Interviewer: The target is a helicase-associated domain-containing protein from Emiliania huxleyi: RWASRQRMLRRTGALSDSMVDELDELGFVWDPLMHAWEQRLEELEAFAAENGHASPPVDYAQSPGLPAWVARQRVLHKRGELLSARREALEQLGFEFDPSSAKWEQ

The starting binder is a nanobody, numbered sequentially along its chain: QVQLVESGGGLVQPGGSLRLSCAASGFTFSDYIMNWYRQVPGQGLEWVTSILQDGDPFYADSVKGRFTVSRDNPKSTVSLQMNSLKPEDTGVYYCMALSIEGKFSIHWGQGTQVTVSS

Structure prediction before any mutation:
């Protein structure tokens, strides 16, 4: 639990020790949340390896939550809230941060 | 104005089912982790379940396999389907919204009573 809490503090960057302690007193479960992003990245990596792009369809049965997770990363990026390490990991997969502007502009 | 309003509580016999709902307004619902907590008489708050912004759910061991949490981001609602209810599930159920990826914030509902009794 201590190691998972420290990972959460590093990943969010916005939580004070007192806020983390408040959530701990409420019984908030950190470990699944700490690993949820990395699990989604692994799912996207598998999709990209099979399909040659990183934009799963909205009805992707192998991972039904993955398309919504992808959409959230785009929203966070547009707001400037996506952590740089996460942005870099997505870039390595050929992730499209703005699919509407990626049309043939050349 | 932020508001979370729970509904769907009531009296039910052991083995029965209830569906709780929580309607949210006054904040960007899709940015928040949604949570259910319960207050058991004479005890503190107990975490029941969480559902991430993308719909990924997590459950306390005591409710796993019996409870299902879901969310509808366009309608700003989170629901809790409670099956195979036991007397130990009795309590006031609170909806809680948590943001930790942007600004830290917590919002609480007023609660809905669930009573499981023969």
């Amino acid at each position: 639990r201590w190691a998972s809490r420290q990972r959460m503090l590093r990943r969010t960057g916005a939580l004070s020790d007192s806020m983390v302690d408040e959530l701990d007193e409420l019984g908030f479960v950190w470990d699944p949340l700490m690993h949820a992003w990395e699990q989604r990245l692994e799912e996207l990596e598998a999709f990209a390896a099979e399909n040659g792009h990183a934009s799963p369809p909205v009805d992707y049965a192998q991972s039904p939550g993955l398309p919504a997770w992808v959409a959230r990363q785009r929203v966070l990026h547009k707001r400037g809230e996506l952590l740089s390490a996460r942005r870099e990991a997505l870039e390595q997969l050929g992730f499209e941060f703005d699919p509407s502007s990626a049309k043939w502009e050349q | 104005q932020v508001q979370l309003v729970e509904s769907g509580g009531g009296l039910v016999q052991p083995g029965g089912s209830l569906r709780l709902s929580c309607a949210a307004s006054g904040f960007t619902f899709s940015d928040y982790i949604m949570n259910w907590y319960r207050q058991v008489p004479g005890q503190g708050l107990e975490w029941v379940t969480s559902i991430l912004q993308d719909g990924d759910p997590f459950y306390a061991d005591s409710v796993k396999g019996r409870f299902t949490v879901s969310r509808d981001n366009p309608k700003s609602t989170v629901s809790l389907q409670m099956n195979s209810l036991k007397p130990e599930d009795t309590g006031v159920y609170y909806c809680m919204a948590l943001s930790i990826e942007g600004k830290f914030s917590i919002h609480w509902g007023q609660g809905t009573q669930v009573t499981v009794s023969s």

Designer: Every structure and binding outcome here is a prediction from a modeled interface, not a measurement.

Interviewer: Say we engineer Q to D at position 53, F to E at 58 and E to D at 101 into the binder. Predicted gain, loss, or no real change?

Designer: A predicted loss. In the starting binder, Q53 lies against target R72, F58 rests on target P32, and E101 forms salt bridges with target R72 and R86. The variant has no reliable pose, though putting a charge where a ring meets proline is one plausible cost. The starting design remains the current lead.

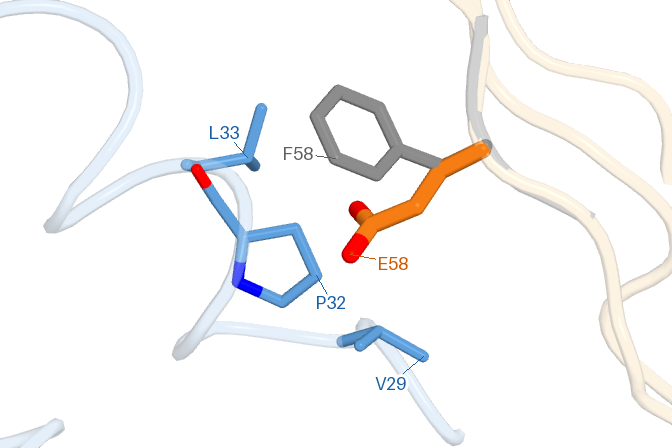
F to E at position 58, overlaid on the earlier pose, with the old side chain gray, the new one orange, and target V29, P32 and L33 blue. Throughout, dashed lines are the polar contacts of just the one model drawn; the description keeps to bonds found in a majority of the models.

Interviewer: I need a binder at least as good as the current lead. Does Q to D at position 53, with F to Q at 58 and F to L at 104, clear that bar?

Designer: No, it is predicted to fall short. This step removes two rings, one on target P32 and one against target L15, M19 and L23. Reduced hydrophobic coverage may matter, but the variant's placement is too uncertain to tell.

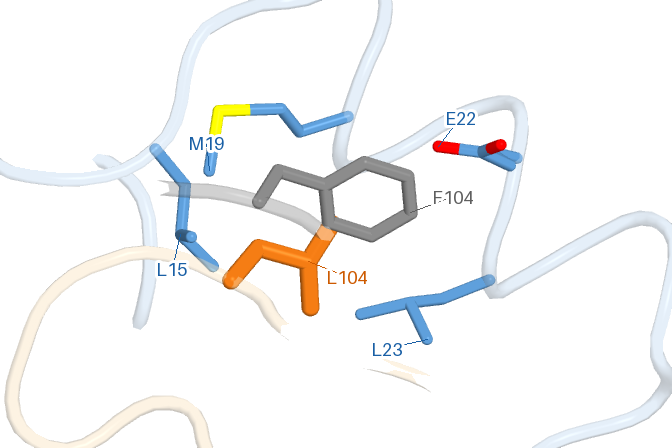
F to L at position 104, beside target L15, M19, E22 and L23.

Interviewer: Should I expect S to D at position 30, L to R at 98 and F to Y at 104 to leave binding intact, or change it?

Designer: Expect a change for the worse. Binder S30 only grazes target R72, whereas L98 sits against target L23 and F28. The new contacts are uncertain, but I suspect that a charge at 98 and a hydroxyl at 104 suit this oily patch poorly.

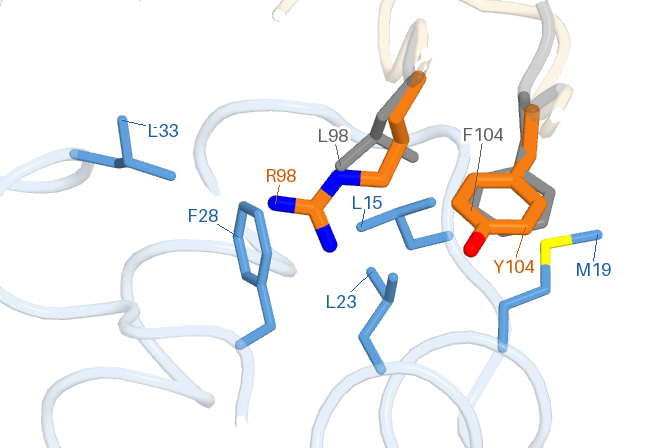
F to Y at position 104 and L to R at 98, overlaid on the earlier pose near target L15, M19, L23 and F28.

Interviewer: What happens to predicted affinity with D to W at position 54?

Designer: Predicted affinity rises, making this the current lead. In CDR2, the aspartate pairs with target R40 and touches A68 and W69. Tryptophan keeps the latter two contacts and adds target R72, probably benefiting from its broad ring. Binder D56 takes over the salt bridge, and binder Y37 gains a hydrogen bond to the backbone of target L26.

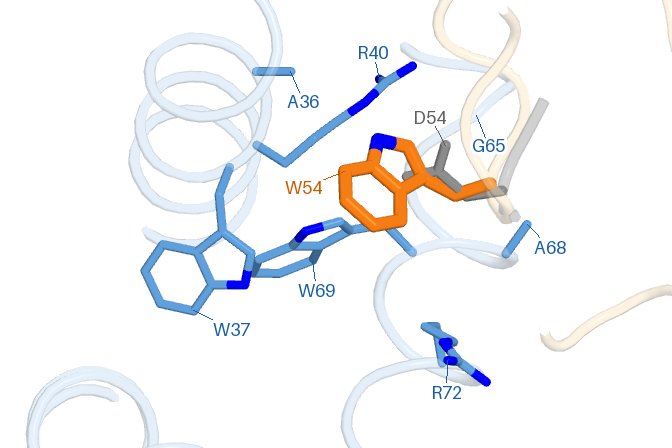
D to W at position 54, among target R40, A68, W69 and R72.

Interviewer: Would a variant with T to W at position 28, L to Y at 98 and F to L at 104 be preferred over the current lead?

Designer: No, the lead is predicted to bind far better. Binder T28 has no stable contact, while L98 and F104 share the patch around target L23. Reshaping both may spoil the fit, but without a dependable pose I cannot single out a mutation.

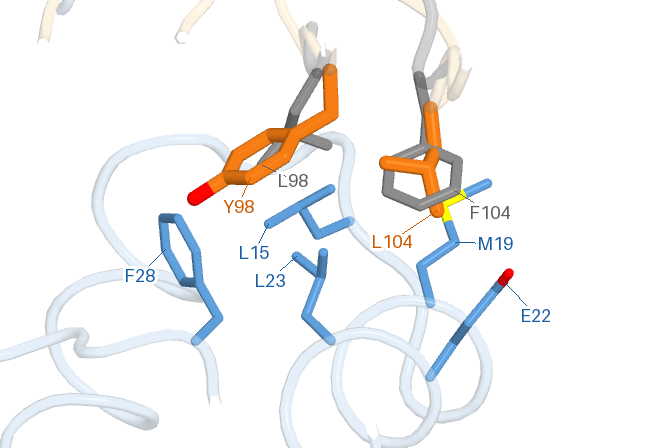
F to L at position 104 and L to Y at 98, overlaid on the earlier pose near target L15, M19, L23 and F28.

Interviewer: Would I regret ordering S to Y at position 50 with S to R at 99?

Designer: No, predicted binding improves, and both join the current lead. Neither serine engages the target steadily. Y50 lies against target F28 and V29 and hydrogen bonds to the backbone of V29 and L33. R99, in CDR3, forms a salt bridge with target E81, although it approaches the similarly charged R79. Either mutation, or both, could supply the gain.

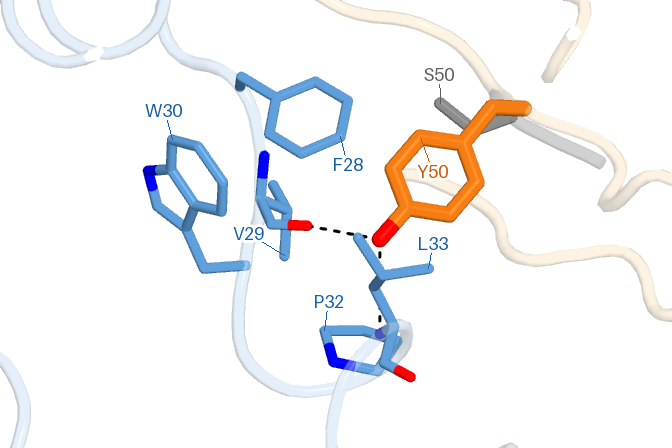
S to Y at position 50, beside target F28, V29, W30, P32 and L33.

Interviewer: Say we introduce Q to E at position 53 and I to M at 100. Gain, loss, or no real change?

Designer: No real change is predicted, so the lead stays. E53 leans on target R72 as glutamine does. M100 keeps target L15 and also reaches W30 and L33, but the added contacts bring no evident benefit.

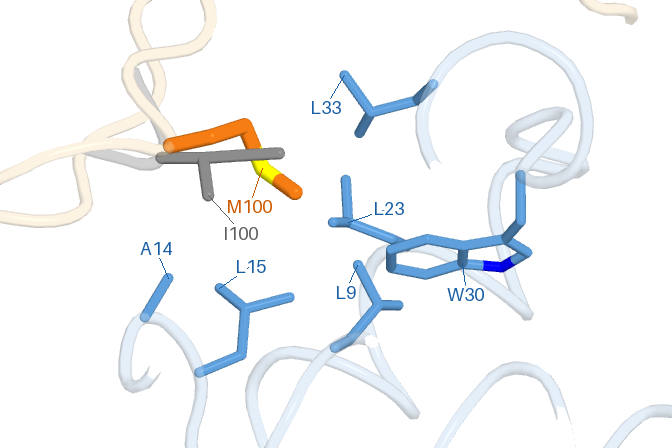
I to M at position 100, near target L15, W30 and L33.

Interviewer: Does Y to S at position 50 with W to D at 54 at least match the current lead?

Designer: No, it falls far short in the prediction. Serine only brushes target F28 and loses tyrosine's backbone hydrogen bonds. Aspartate regains target R40 but gives up R72. Binder R99 is still present, so it apparently cannot make up for these two aromatics.

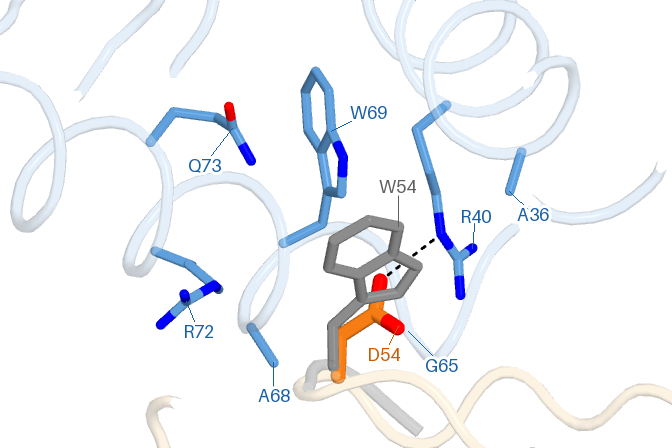
W to D at position 54, among target R40, A68, W69 and R72.

Interviewer: Should I expect Q to E at position 53, I to M at 100 and F to G at 104 to leave binding intact, or change it?

Designer: Expect a change for the better, and all three enter the current lead. E53 now forms a salt bridge with target R72, and M100 touches target L15 and L33. G104 makes little contact, but binder I106 settles against target M19 and L23, which phenylalanine otherwise covers. Since the other two mutations are neutral as a pair, glycine seems to make the difference here, perhaps by letting CDR3 rearrange.

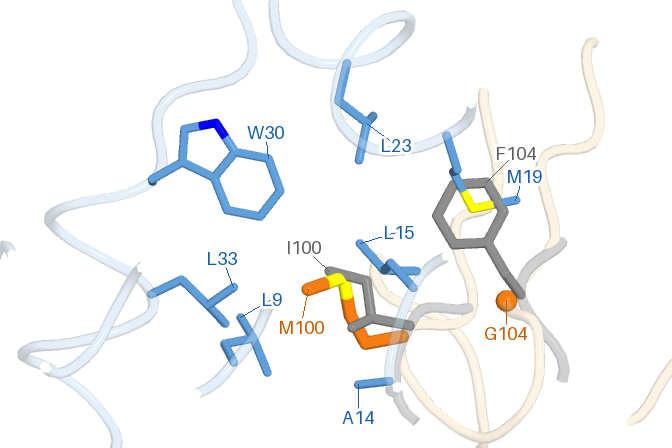
I to M at position 100 and F to G at 104, near target L15, M19, L23 and L33.

Interviewer: What happens to modeled affinity with R to G at position 99 and G to F at 104?

Designer: Modeled affinity falls sharply. G99 loses the salt bridge to target E81. F104 returns to target L15, M19 and L23, while binder I106 loses its hold on the latter two. Both the missing charge pair and the altered loop packing could contribute.

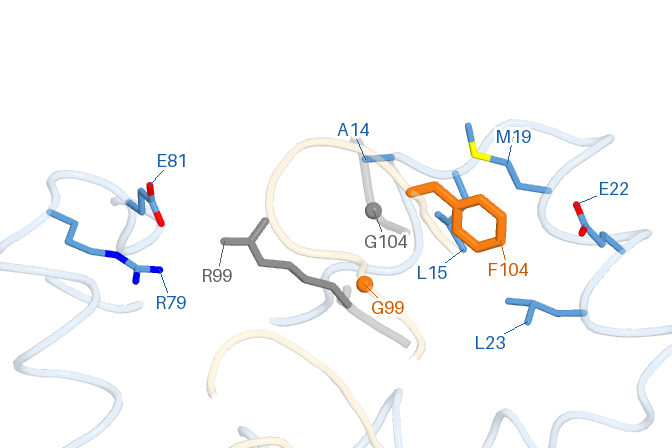
G to F at position 104 and R to G at 99, with target L15, M19, L23, R79 and E81.

Interviewer: Would W to D at position 54, F to V at 58 and E to D at 101 be preferred over the current lead?

Designer: No, the lead is predicted to bind much better. D54 merely skims target R40, and binder D56 loses its salt bridge there. V58 keeps target P32 but drops A36. D101 retains target R72 and L76 but no longer reaches E81. Each smaller side chain covers less of the target, which may explain the drop.

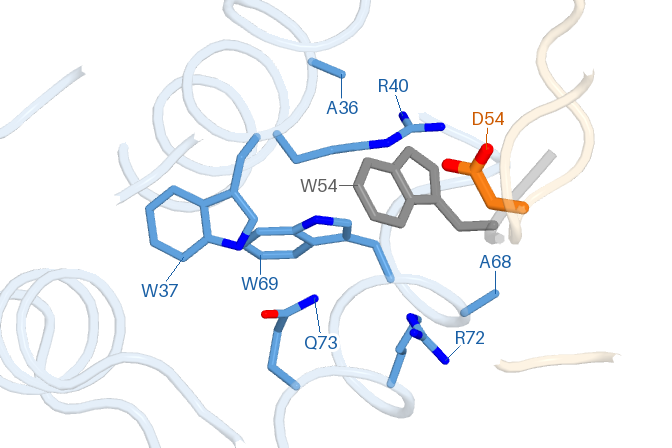
W to D at position 54, near target A36, R40, W69 and R72.

Interviewer: Would I regret ordering just W to D at position 54 and E to D at 101?

Designer: Probably, as predicted binding gets much worse even with binder F58 retained. D54 pairs with target R40 and touches A68 and W69, and D101 still pairs with target R72. Those salt bridges do not seem to replace the packing of the larger residues.

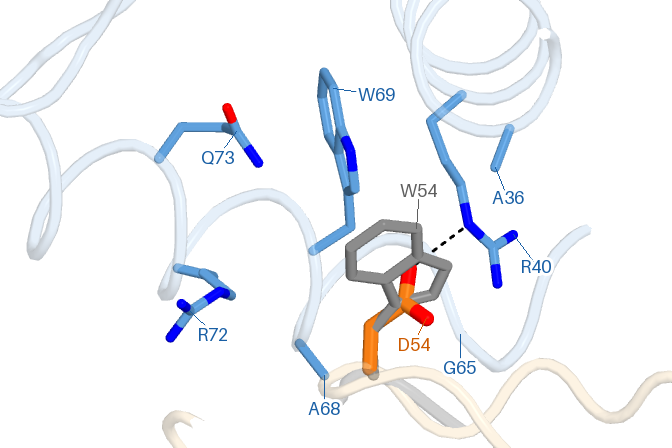
W to D at position 54, with target R40, G65, A68, W69 and R72.

Interviewer: Say we make only W to F at position 54. Gain, loss, or no real change?

Designer: A large predicted loss. Phenylalanine keeps target A68 and R72 but loses W69, whereas aspartate can touch W69 but misses R72. I infer that being aromatic is not enough, and that the site favors a ring system wide enough to span both.

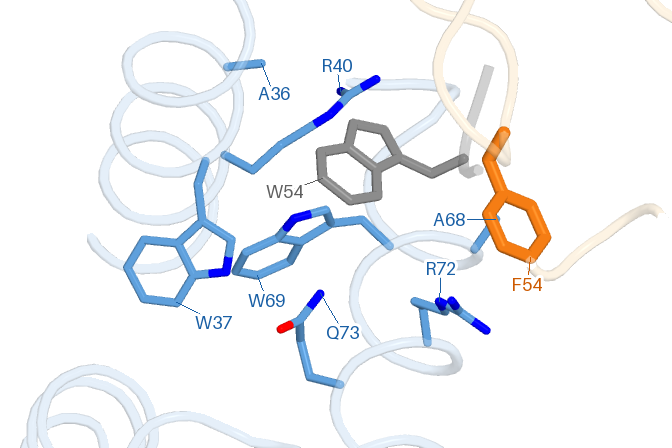
W to F at position 54, beside target A68, W69 and R72.

Interviewer: Does W to D at position 54, with F to A at 58 and R to D at 99, clear the bar set by the current lead?

Designer: No, it is predicted to miss by a wide margin, and no trustworthy pose emerges. The mutations remove the rings facing target W69 and P32, and put an acid where arginine pairs with target E81. Lost packing and charge repulsion are both plausible causes.

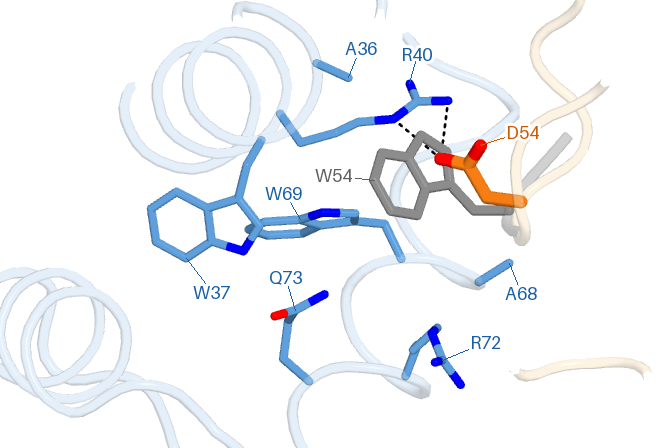
W to D at position 54, with target W37, R40, A68, W69 and R72.

Interviewer: Should I expect E to D at position 53, G to F at 104 and I to L at 106 to leave binding intact, or change it?

Designer: Expect it to stay about intact, so the lead is unchanged. D53 preserves the salt bridge to target R72, although binder E101 loses its own. F104 covers target L15 and M19, while L106 has only glancing contact where isoleucine packs. Positions 104 and 106 may offer alternative ways to cover this patch.

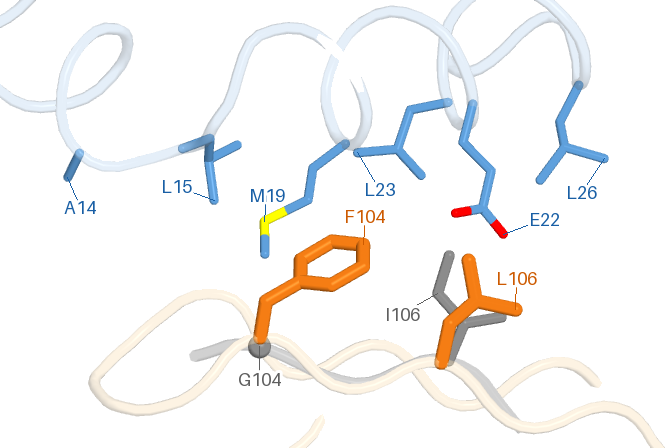
I to L at position 106 and G to F at 104, near target L15, M19, E22, L23 and L26.

Interviewer: What happens to predicted affinity with K to F at position 103?

Designer: It holds steady in the prediction, and the mutation is not kept. Both side chains only brush target A14, L15, S16 and M19, so this CDR3 position probably contributes little.

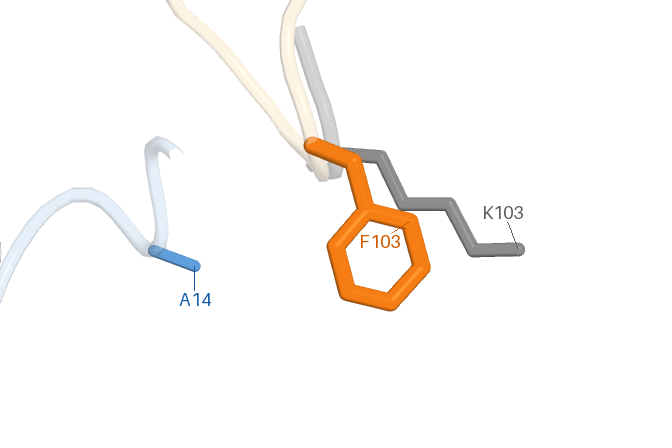
K to F at position 103, beside target A14.

Interviewer: Would L to Y at position 98, E to W at 101 and I to A at 106 be preferred over the current lead?

Designer: No, computed binding strongly favors the lead. Y98 keeps target L23 but loses F28, W101 gives up the salt bridge to target R72, and A106 no longer reaches target M19 or L23. Binder E53 and R99 lose their salt bridges too, suggesting that the disruption spreads beyond the mutated sites.

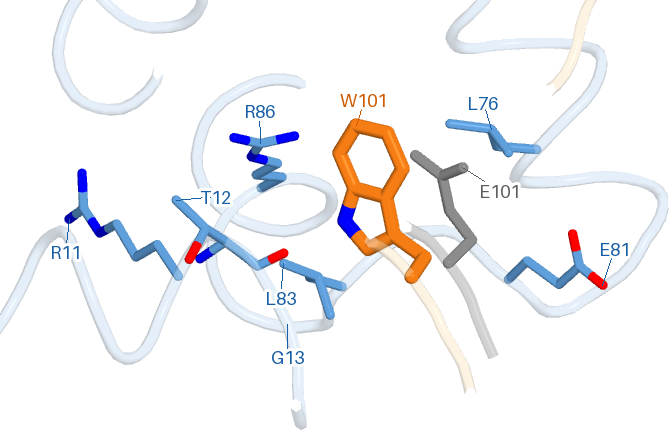
E to W at position 101, near target L76, E81, L83 and R86.

Interviewer: Which design comes out best overall?

Designer: The one carrying Y50, E53, W54, R99, M100 and G104, which is predicted to bind far better than the start: QVQLVESGGGLVQPGGSLRLSCAASGFTFSDYIMNWYRQVPGQGLEWVTYILEWGDPFYADSVKGRFTVSRDNPKSTVSLQMNSLKPEDTGVYYCMALRMEGKGSIHWGQGTQVTVSS

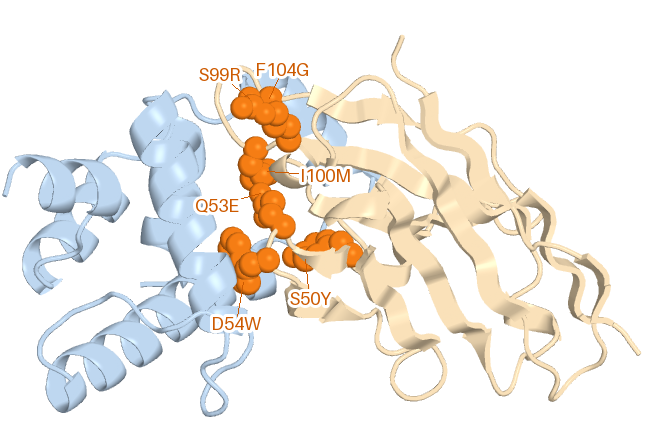
The whole final complex, with the target pale blue, the binder pale orange, and side chains that differ from the start as orange spheres.

Interviewer: So what does this target want from a binder?

Designer: The predictions most clearly favor tryptophan at binder position 54, against target A68, W69 and R72. They also favor Y50, reaching the backbone of target V29 and L33, together with R99 facing target E81, though their shares are unresolved.

The favored design covers the target's hydrophobic surface from L15 to L33 with binder F58, L98, M100 and I106, supported by framework Y37, W47 and W108. Glycine at 104 appears to help when I106 can take over the packing. Acids meet the target's arginines, with binder D31, E53 and E101 around R72, and binder D56 at R40.

The predictions argue against shrinking W54, even to gain a salt bridge. More tentatively, since these mutations only come in combinations, they discourage removing the ring at 58, putting a charged or bulkier residue at 98, giving up arginine at 99, or replacing glutamate at 101.